# Substitutions in a nanobody against an NAD-dependent epimerase/dehydratase domain-containing protein

The target was an NAD-dependent epimerase/dehydratase domain-containing protein.

Target sequence: MRILVTGGAGFIGGHLAESFLKDGHDVTVLDNFEPFYAEGIKRHTLDVHREVAEGRAVDYQFVEGDVRDPETVREPVADADVVVHQAAQAGVR

Starting nanobody and first reference, numbered sequentially along the chain: QVQLQESGGGLVQAGGSLRLSCAASGSISDADAMGWYRQAPGKQREFVAISLKQRNSYAGSVKGRFTISRDNAKNTVYLQMNSLEPEDTAVYYCNVNKGLREYWGQGTQVTVSA

Modelled complex:
């Protein structure tokens, strides 16, 4: 199935997305790279996802954007079978 | 608006078992993701298990020992925890995702003694 993971480049979301790919699901990650000082770590996380997806022959897509923007989320949400929305405690701001 | 109430936590010896329950106050559909997360003292919250349209996913550290199940008619998700280890000690949180809306329970303490 296709799973949308919002915040999927983050700590919790990244582990979720990796697990879903390893289980043979297609995954879309939506993330805005905030905070900016974590962008390098987040890009590494996306690279890990791409490697797992290639090894499992599943589809991986990344959407850069803000989950609060309706134009950003419309198509990813409509295409997903399940949405996993990650609002970690660190996302209080 | 969905409210979540966890139950079933407690103190157990290593090697033992516990079953957690999470009751939701609103309707739960197959499209809703229901799962369990945990947070040990001084650590970040981590993924444990999630139920996705009758398909389940597990963190590597619990795979084979923990089983998630759900009963949509009762709006309830369960976590069967077997072969418990002291490292499983944490507050366990239930989570439900209804699209871009997320809901969290208050948590239930699980303590595994050596």

Nothing here was measured, and every structure and outcome is a computer prediction.

## Design 1: K53E

K53E was predicted to be strongly deleterious. In the reference, the binder's K53 in CDR2 rested against the target's V82, but with glutamate the model could not place the nanobody reliably. The target's acidic D81 lies nearby, so repulsion between like charges is a plausible cause.

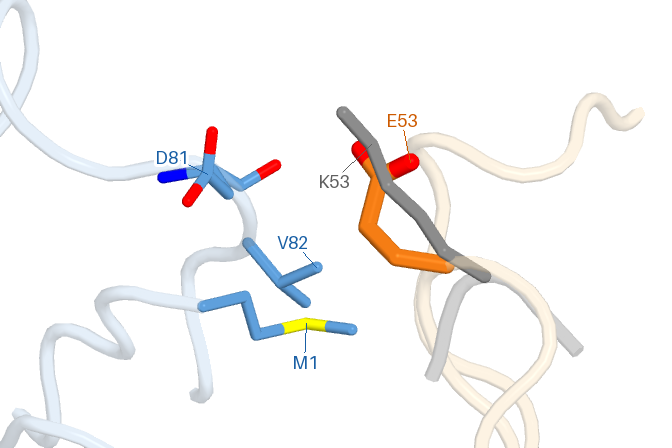
K53E laid onto the earlier pose near the target's M1, D81 and V82, with the old side chain gray, the new one orange and target residues blue. The close-ups each come from a single predicted structure, whose polar contacts are dashed; the text goes by what most predictions agree on, which may be fewer bonds.

## Design 2: A33V/S57M

A33V/S57M underperformed badly in silico, leaving no trustworthy binding mode. In CDR2, S57 had hydrogen-bonded to the target's D23 and touched F20, while A33 in CDR1 had grazed the target's V82–V84 strand. Methionine lacks serine's hydroxyl, and valine may have crowded the strand, so either could have been responsible.

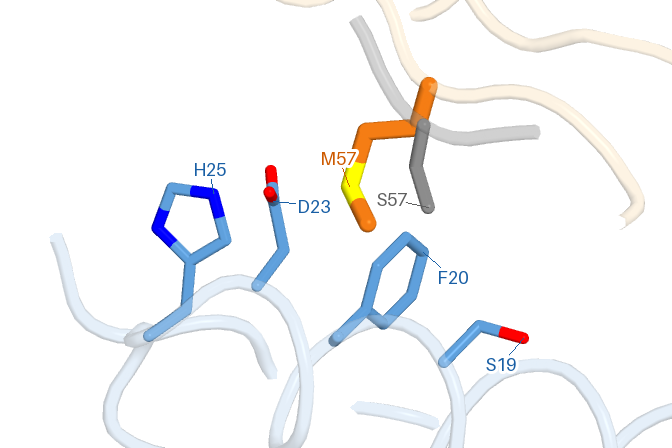
S57M beside the target's S19, F20, D23 and H25.

## Design 3: E102Q

E102Q was predicted to be beneficial and became the reference. The glutamate in CDR3 had only leaned on the target's H85, whereas glutamine also hydrogen-bonded to its backbone. An amide can donate a hydrogen bond and a charged carboxylate cannot, which may explain the gain. Elsewhere, the binder's S57 gained a hydrogen bond to the target's S19, and the backbone of L100 gained one to H85.

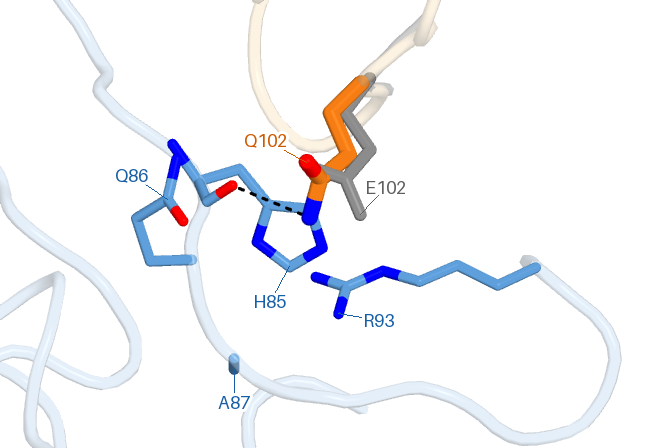
E102Q with the target's H85, Q86, A87 and R93.

## Design 4: K53I/L100H

The pair K53I/L100H was predicted to be very harmful, and its placement on the target was uncertain. L100 in CDR3 had nestled among the target's V67, V73 and V77, a greasy patch probably ill suited to a polar histidine. Isoleucine also removed the charge of K53, beside the target's V82, so the loss cannot be assigned to one site.

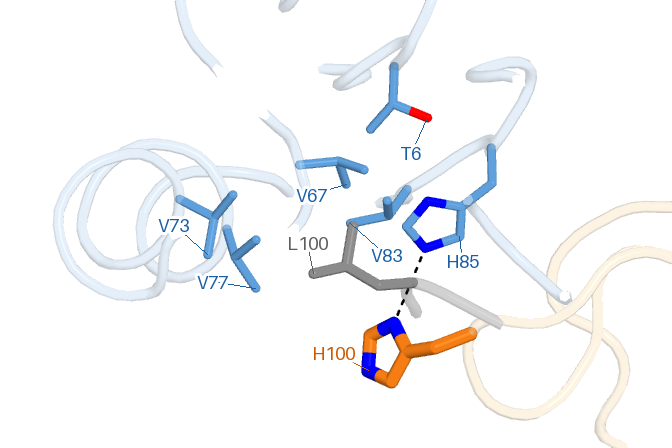
L100H among the target's T6, V67, V73, V77, V83 and H85.

## Design 5: K53R/Y58D

K53R/Y58D underperformed the reference in silico. Arginine traded lysine's contact with the target's V82 for a hydrogen bond to the D81 backbone, and CDR2 position 58 only brushed S19 before and after. The binder's F47 and L52 even gained contacts with the target's H15 and I3, respectively. These changes do not explain the decline.

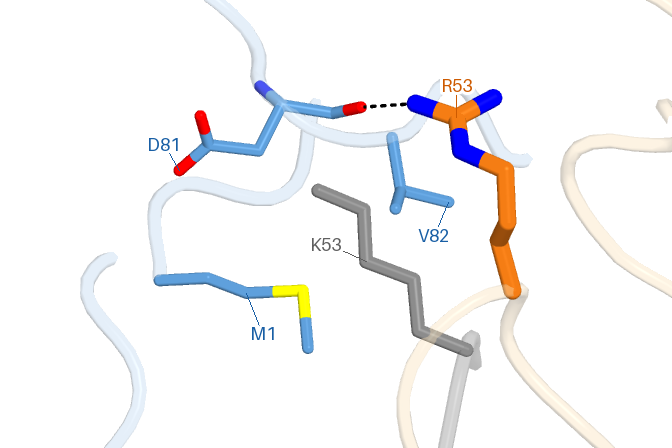
K53R near the target's M1, D81 and V82.

## Design 6: S57G

On its own, S57G was predicted to be highly deleterious. Serine had hydrogen-bonded to the target's S19 and D23 and lain against F20, while glycine kept only a faint touch on D23. The binder's R55 also lost the target's M1. This suggests that a small polar side chain at 57 helps fasten CDR2 to the target helix, although glycine's flexibility may have contributed to the loss.

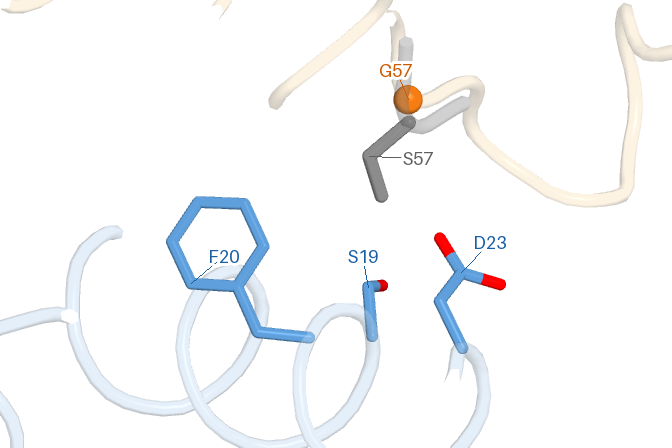
S57G facing the target's S19, F20 and D23.

## Design 7: N95Q/L100I

In silico, N95Q/L100I underperformed by a wide margin. I100 kept the backbone hydrogen bond to the target's H85 but lost leucine's contacts with V67, V73 and V77. CDR3 position 95 stayed at the fringe, near the target's Q86. Isoleucine branches closer to the backbone than leucine, so shape may matter here as well as hydrophobicity, though it was not tested alone.

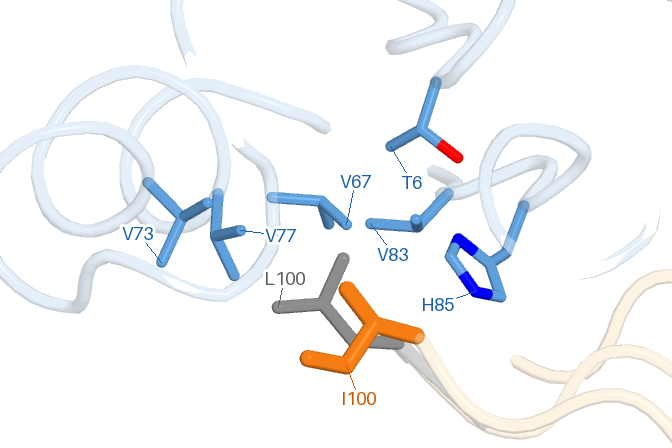
L100I with the target's T6, V67, V73, V77, V83 and H85.

## Design 8: N97M/G99W/R101V

Changing CDR3 by N97M/G99W/R101V was predicted to be severely harmful, and no dependable complex emerged. N97 had sat against the target's V84 and hydrogen-bonded to the H85 backbone, while G99 and R101 had only skimmed H85. Losing the amide and putting tryptophan in place of glycine are both possible causes.

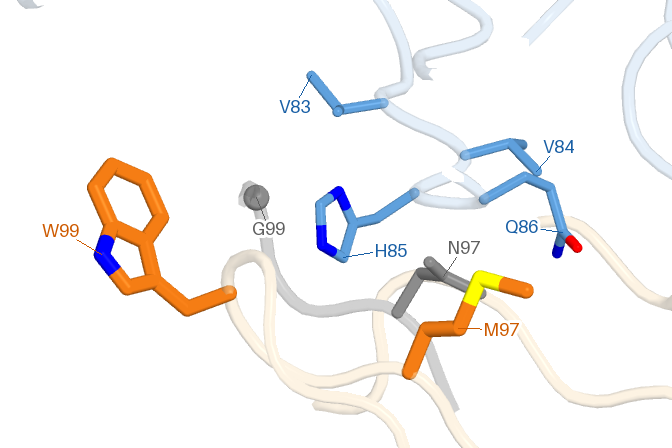
N97M and G99W along the target's V83, V84, H85 and Q86.

## Design 9: R55Y/S57N

R55Y/S57N outperformed the reference in silico and replaced it. In CDR2, R55 had touched the target's M1 and H25. Tyrosine kept those contacts, extended to F20 and D23, and hydrogen-bonded to D23. N57 retained the S19 hydrogen bond and the F20 contact, though not serine's bond to D23.

An aromatic ring tipped with a hydroxyl seems suited to this partly greasy, partly polar surface, but neither substitution was isolated. The binder's L52 also gained contacts with the target's I3, V82 and V84, while framework residues Y37, Q44 and R45 lost contacts around the target's F11 and I12.

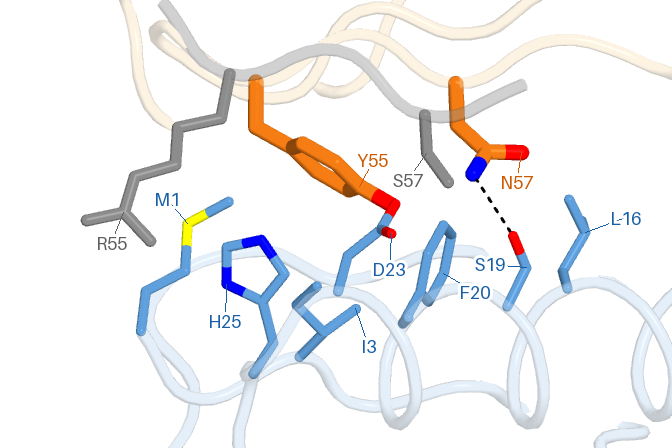
R55Y and S57N with the target's M1, I3, L16, S19, F20, D23 and H25.

## Design 10: I50L/L52S

I50L/L52S was predicted to be strongly deleterious. These CDR2 residues had covered a hydrophobic face of the target, I50 on F20 and V84, and L52 on M1, I3, F20, V82 and V84. Now the nanobody shifted: L50 met the target's G40, S52 had no lasting partner, and Y55 lost D23. Serine was probably too small and polar for that face, though the changed shape at 50 may also have mattered.

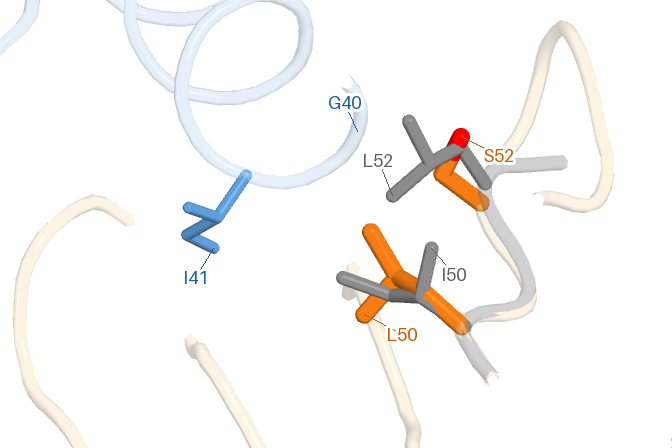
L52S and I50L, with the old binder laid onto the new pose, shown with the target's G40 and I41.

## Design 11: M34V/A59N/N95H

The triple substitution M34V/A59N/N95H was predicted to be helpful and was carried forward as the reference. None of the old residues had held a steady contact. V34 in CDR1 still had none, N59 in CDR2 grazed the target's H15, and H95 in CDR3 grazed H85 and Q86.

The clearer changes lay elsewhere. The binder's D32 settled against the target's V82 and V83 and hydrogen-bonded to the V83 backbone. Meanwhile, K53 lost the target's V82, L100 lost V77, and Q102 lost its bond to the H85 backbone. The benefit may have come indirectly from repositioned loops, and no single substitution can be credited.

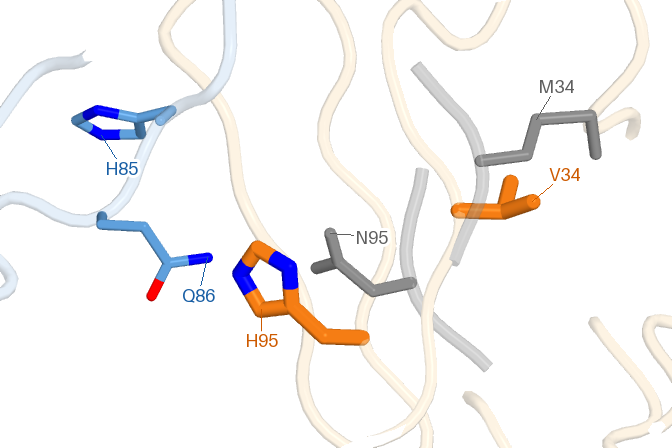
N95H and M34V, shown with the target's H85 and Q86.

## Design 12: N57Y

N57Y underperformed sharply in silico. In this reference, N57 hydrogen-bonded to both the target's S19 and D23. Tyrosine bonded to D23 and H25 instead and stayed against F20. The binder's D32, F47 and I50 lost contacts with the target's V82, S19 and V84, respectively, although K53 and L100 recovered V82 and V77. The large ring may have unsettled its neighbours as well as giving up the S19 bond.

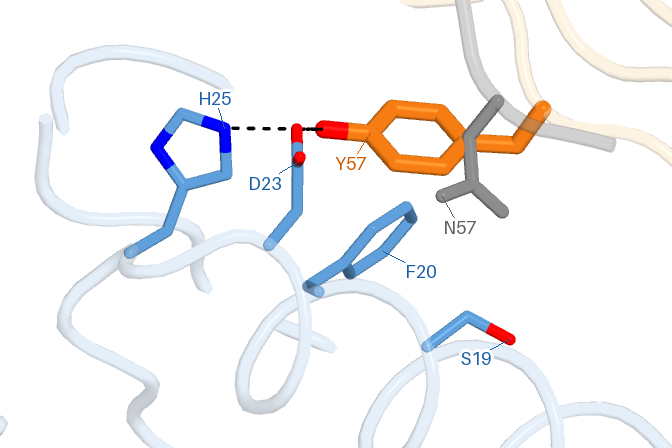
N57Y beside the target's S19, F20, D23 and H25.

## Design 13: D32S/N97T/G99D

D32S/N97T/G99D was predicted to be harmful. In CDR1, S32 kept the hydrogen bond to the target's V83 backbone but lost aspartate's packing against V82 and V83. In CDR3, T97 kept asparagine's bond to the H85 backbone but not its bond to V83, and D99 made no stable contact. The binder's L100 lost its hold on H85, while H95 gained a bond there. A looser fit along this target strand may have outweighed that gain.

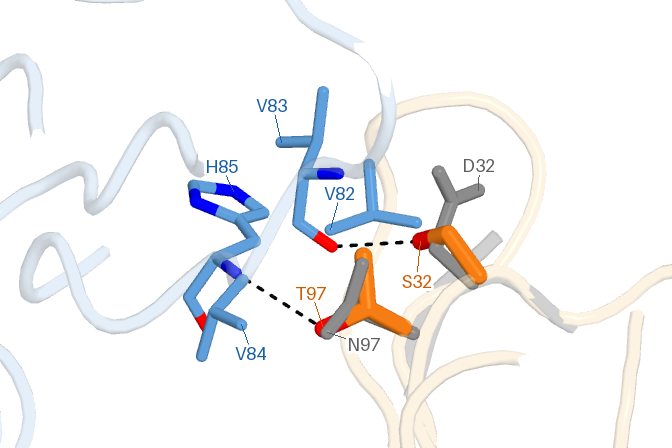
N97T and D32S along the target's V82, V83, V84 and H85.

## Design 14: Y55H/Y58N/G99P

A large deleterious effect was predicted for Y55H/Y58N/G99P. H55 engaged only the target's H25, giving up tyrosine's contacts with M1, F20 and D23, and N58 lost the light touch on S19. The binder's I50 and L52 also lost the target's L16 and V84, respectively. New backbone hydrogen bonds from the binder's K98 and P99 to H85 apparently did not make up for the thinner CDR2 contacts.

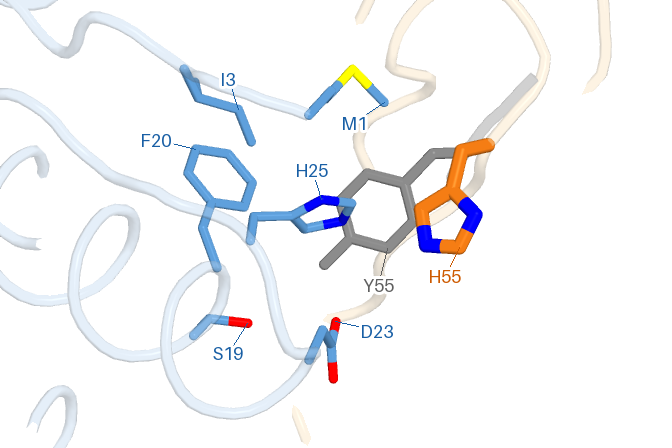
Y55H near the target's M1, I3, S19, F20, D23 and H25.

## Design 15: Y55K/N57T

Y55K/N57T underperformed in silico. Of tyrosine's partners on the target, lysine retained only H25. T57 still touched F20 and hydrogen-bonded to D23, but merely rested against S19, and the binder's L52 lost V84. Losing both the ring's broad coverage and the S19 bond could account for the result.

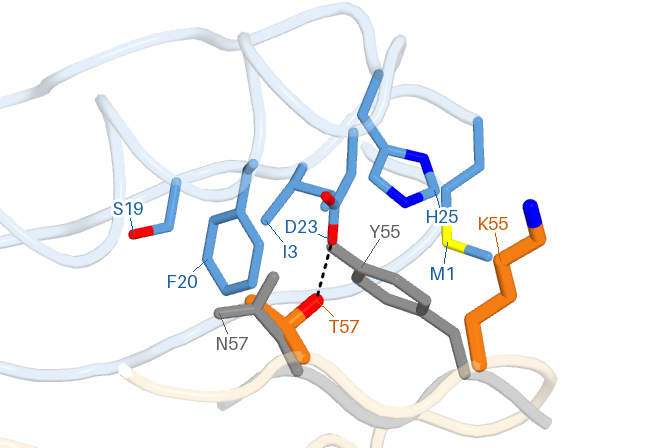
Y55K and N57T with the target's M1, I3, S19, F20, D23 and H25.

## Design 16: D32I/A33S/Q102L

D32I/A33S/Q102L was predicted to be very harmful, and the model found no convincing way to seat the binder. D32 had hydrogen-bonded to the target's V83 backbone, with A33 lightly touching the same strand. Q102 had lain against H85 and bonded to the A87 backbone. Hydrophobic side chains at 32 and 102 may have left those backbone groups without partners.

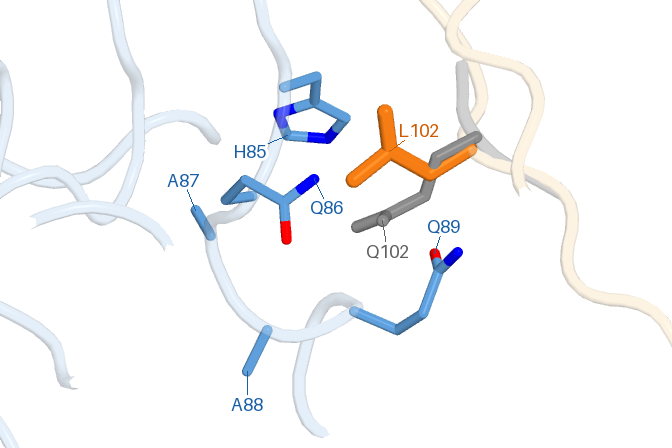
Q102L laid onto the earlier pose, near the target's H85, Q86, A87, A88 and Q89.

## Design 17: L52F/N59F

L52F/N59F greatly underperformed in silico. F52 kept leucine's contacts with the target's I3, F20, V82 and V84 and added M1, while F59 pressed on H15, which asparagine had only grazed. However, the binder's R45, F47 and I50 lost the target's I12, S19 and F20, respectively. The added bulk may have improved local contact at the expense of the wider fit.

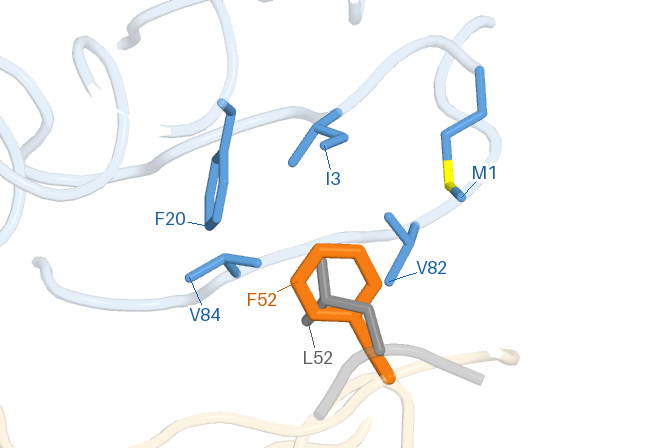
L52F among the target's M1, I3, F20, V82 and V84.

## Design 18: I50T/Y55R/N59R

I50T/Y55R/N59R was predicted to be highly deleterious, with no reliable pose. I50 had lain against the target's L16, F20 and V84, a hydrophobic surface that probably suits threonine less well. Arginine at 55 removed the ring that spanned the target's M1, F20, D23 and H25, and arginine at 59 added charge near H15. Their effects cannot be separated.

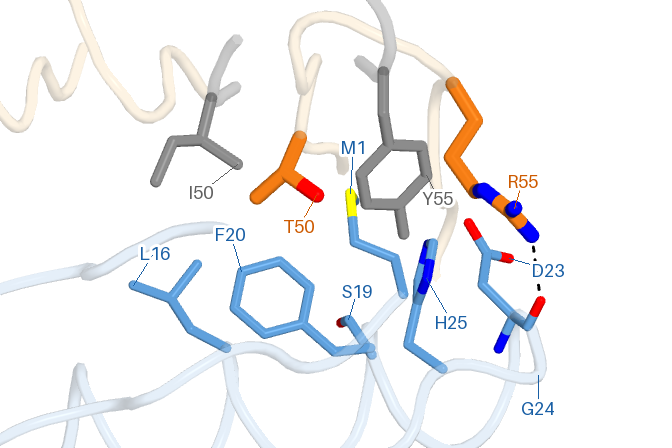
Y55R and I50T with the target's M1, L16, S19, F20, D23, G24 and H25.

## Design 19: Y55K/N57I

The outcome predicted for Y55K/N57I was strongly harmful. K55 formed a salt bridge with the target's D23 but lost tyrosine's contacts with M1, F20 and H25. I57 lay against F20 and D23 without asparagine's hydrogen bonds. Y55K/N57T had lost less ground and differed only at 57, which suggests that a polar group there mattered more than the salt bridge.

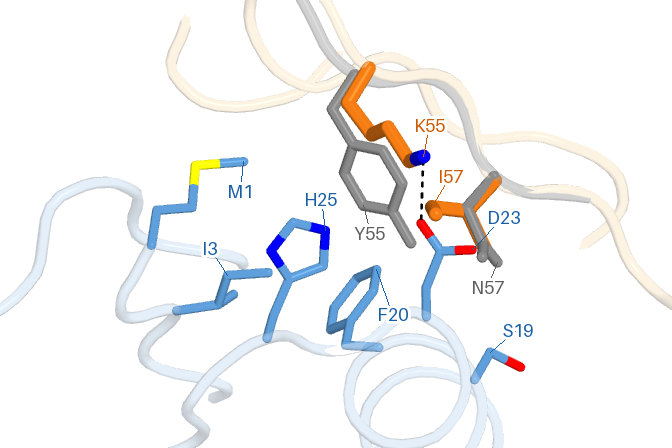
Y55K and N57I beside the target's M1, I3, S19, F20, D23 and H25.

## The final design

The best design was design 11, which carried M34V/R55Y/S57N/A59N/N95H/E102Q. It far outperformed the starting nanobody in silico, and its interface was predicted with confidence.

Final sequence: QVQLQESGGGLVQAGGSLRLSCAASGSISDADAVGWYRQAPGKQREFVAISLKQYNNYNGSVKGRFTISRDNAKNTVYLQMNSLEPEDTAVYYCHVNKGLRQYWGQGTQVTVSA

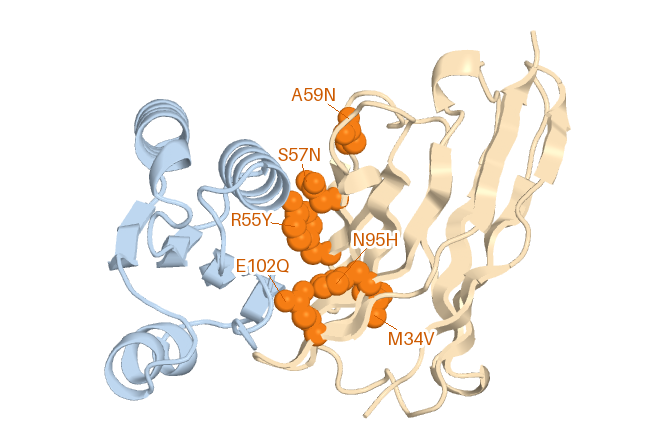
The whole final complex, with the target pale blue, the binder pale orange and side chains that differ from the start as orange spheres.

## What this target wants from a binder

The predictions favored a hydrophobic centre, with the binder's I50 and L52 covering the target's I3, L16, F20, V82 and V84. Beside it, they favored tyrosine at 55, spanning the target's M1, F20, D23 and H25, and a compact polar residue at 57, asparagine or serine, able to hydrogen-bond to S19 and D23.

The target's exposed backbone appeared to call for polar partners: the binder's K53 at D81, D32 at V83, N97 at V83 and H85, and Q102 at A87. Leucine was preferred at 100, against the target's V73 and H85. V34, N59 and H95 were favored as a group despite little direct contact. Framework residues Y37, Q44, R45 and F47, never varied, covered the target's F11–S19 stretch, with Y37 also bonding to Q86.

The clearest things to avoid, from single substitutions, were glutamate at 53 or 102 and glycine or tyrosine at 57. Combined substitutions also argued against polar residues at 50, 52 or 100, extra bulk at 52, hydrophobic residues at 32, 57, 97 or 102, and removing Y55. A new hydrogen bond or salt bridge was generally not predicted to help when the surrounding fit was lost.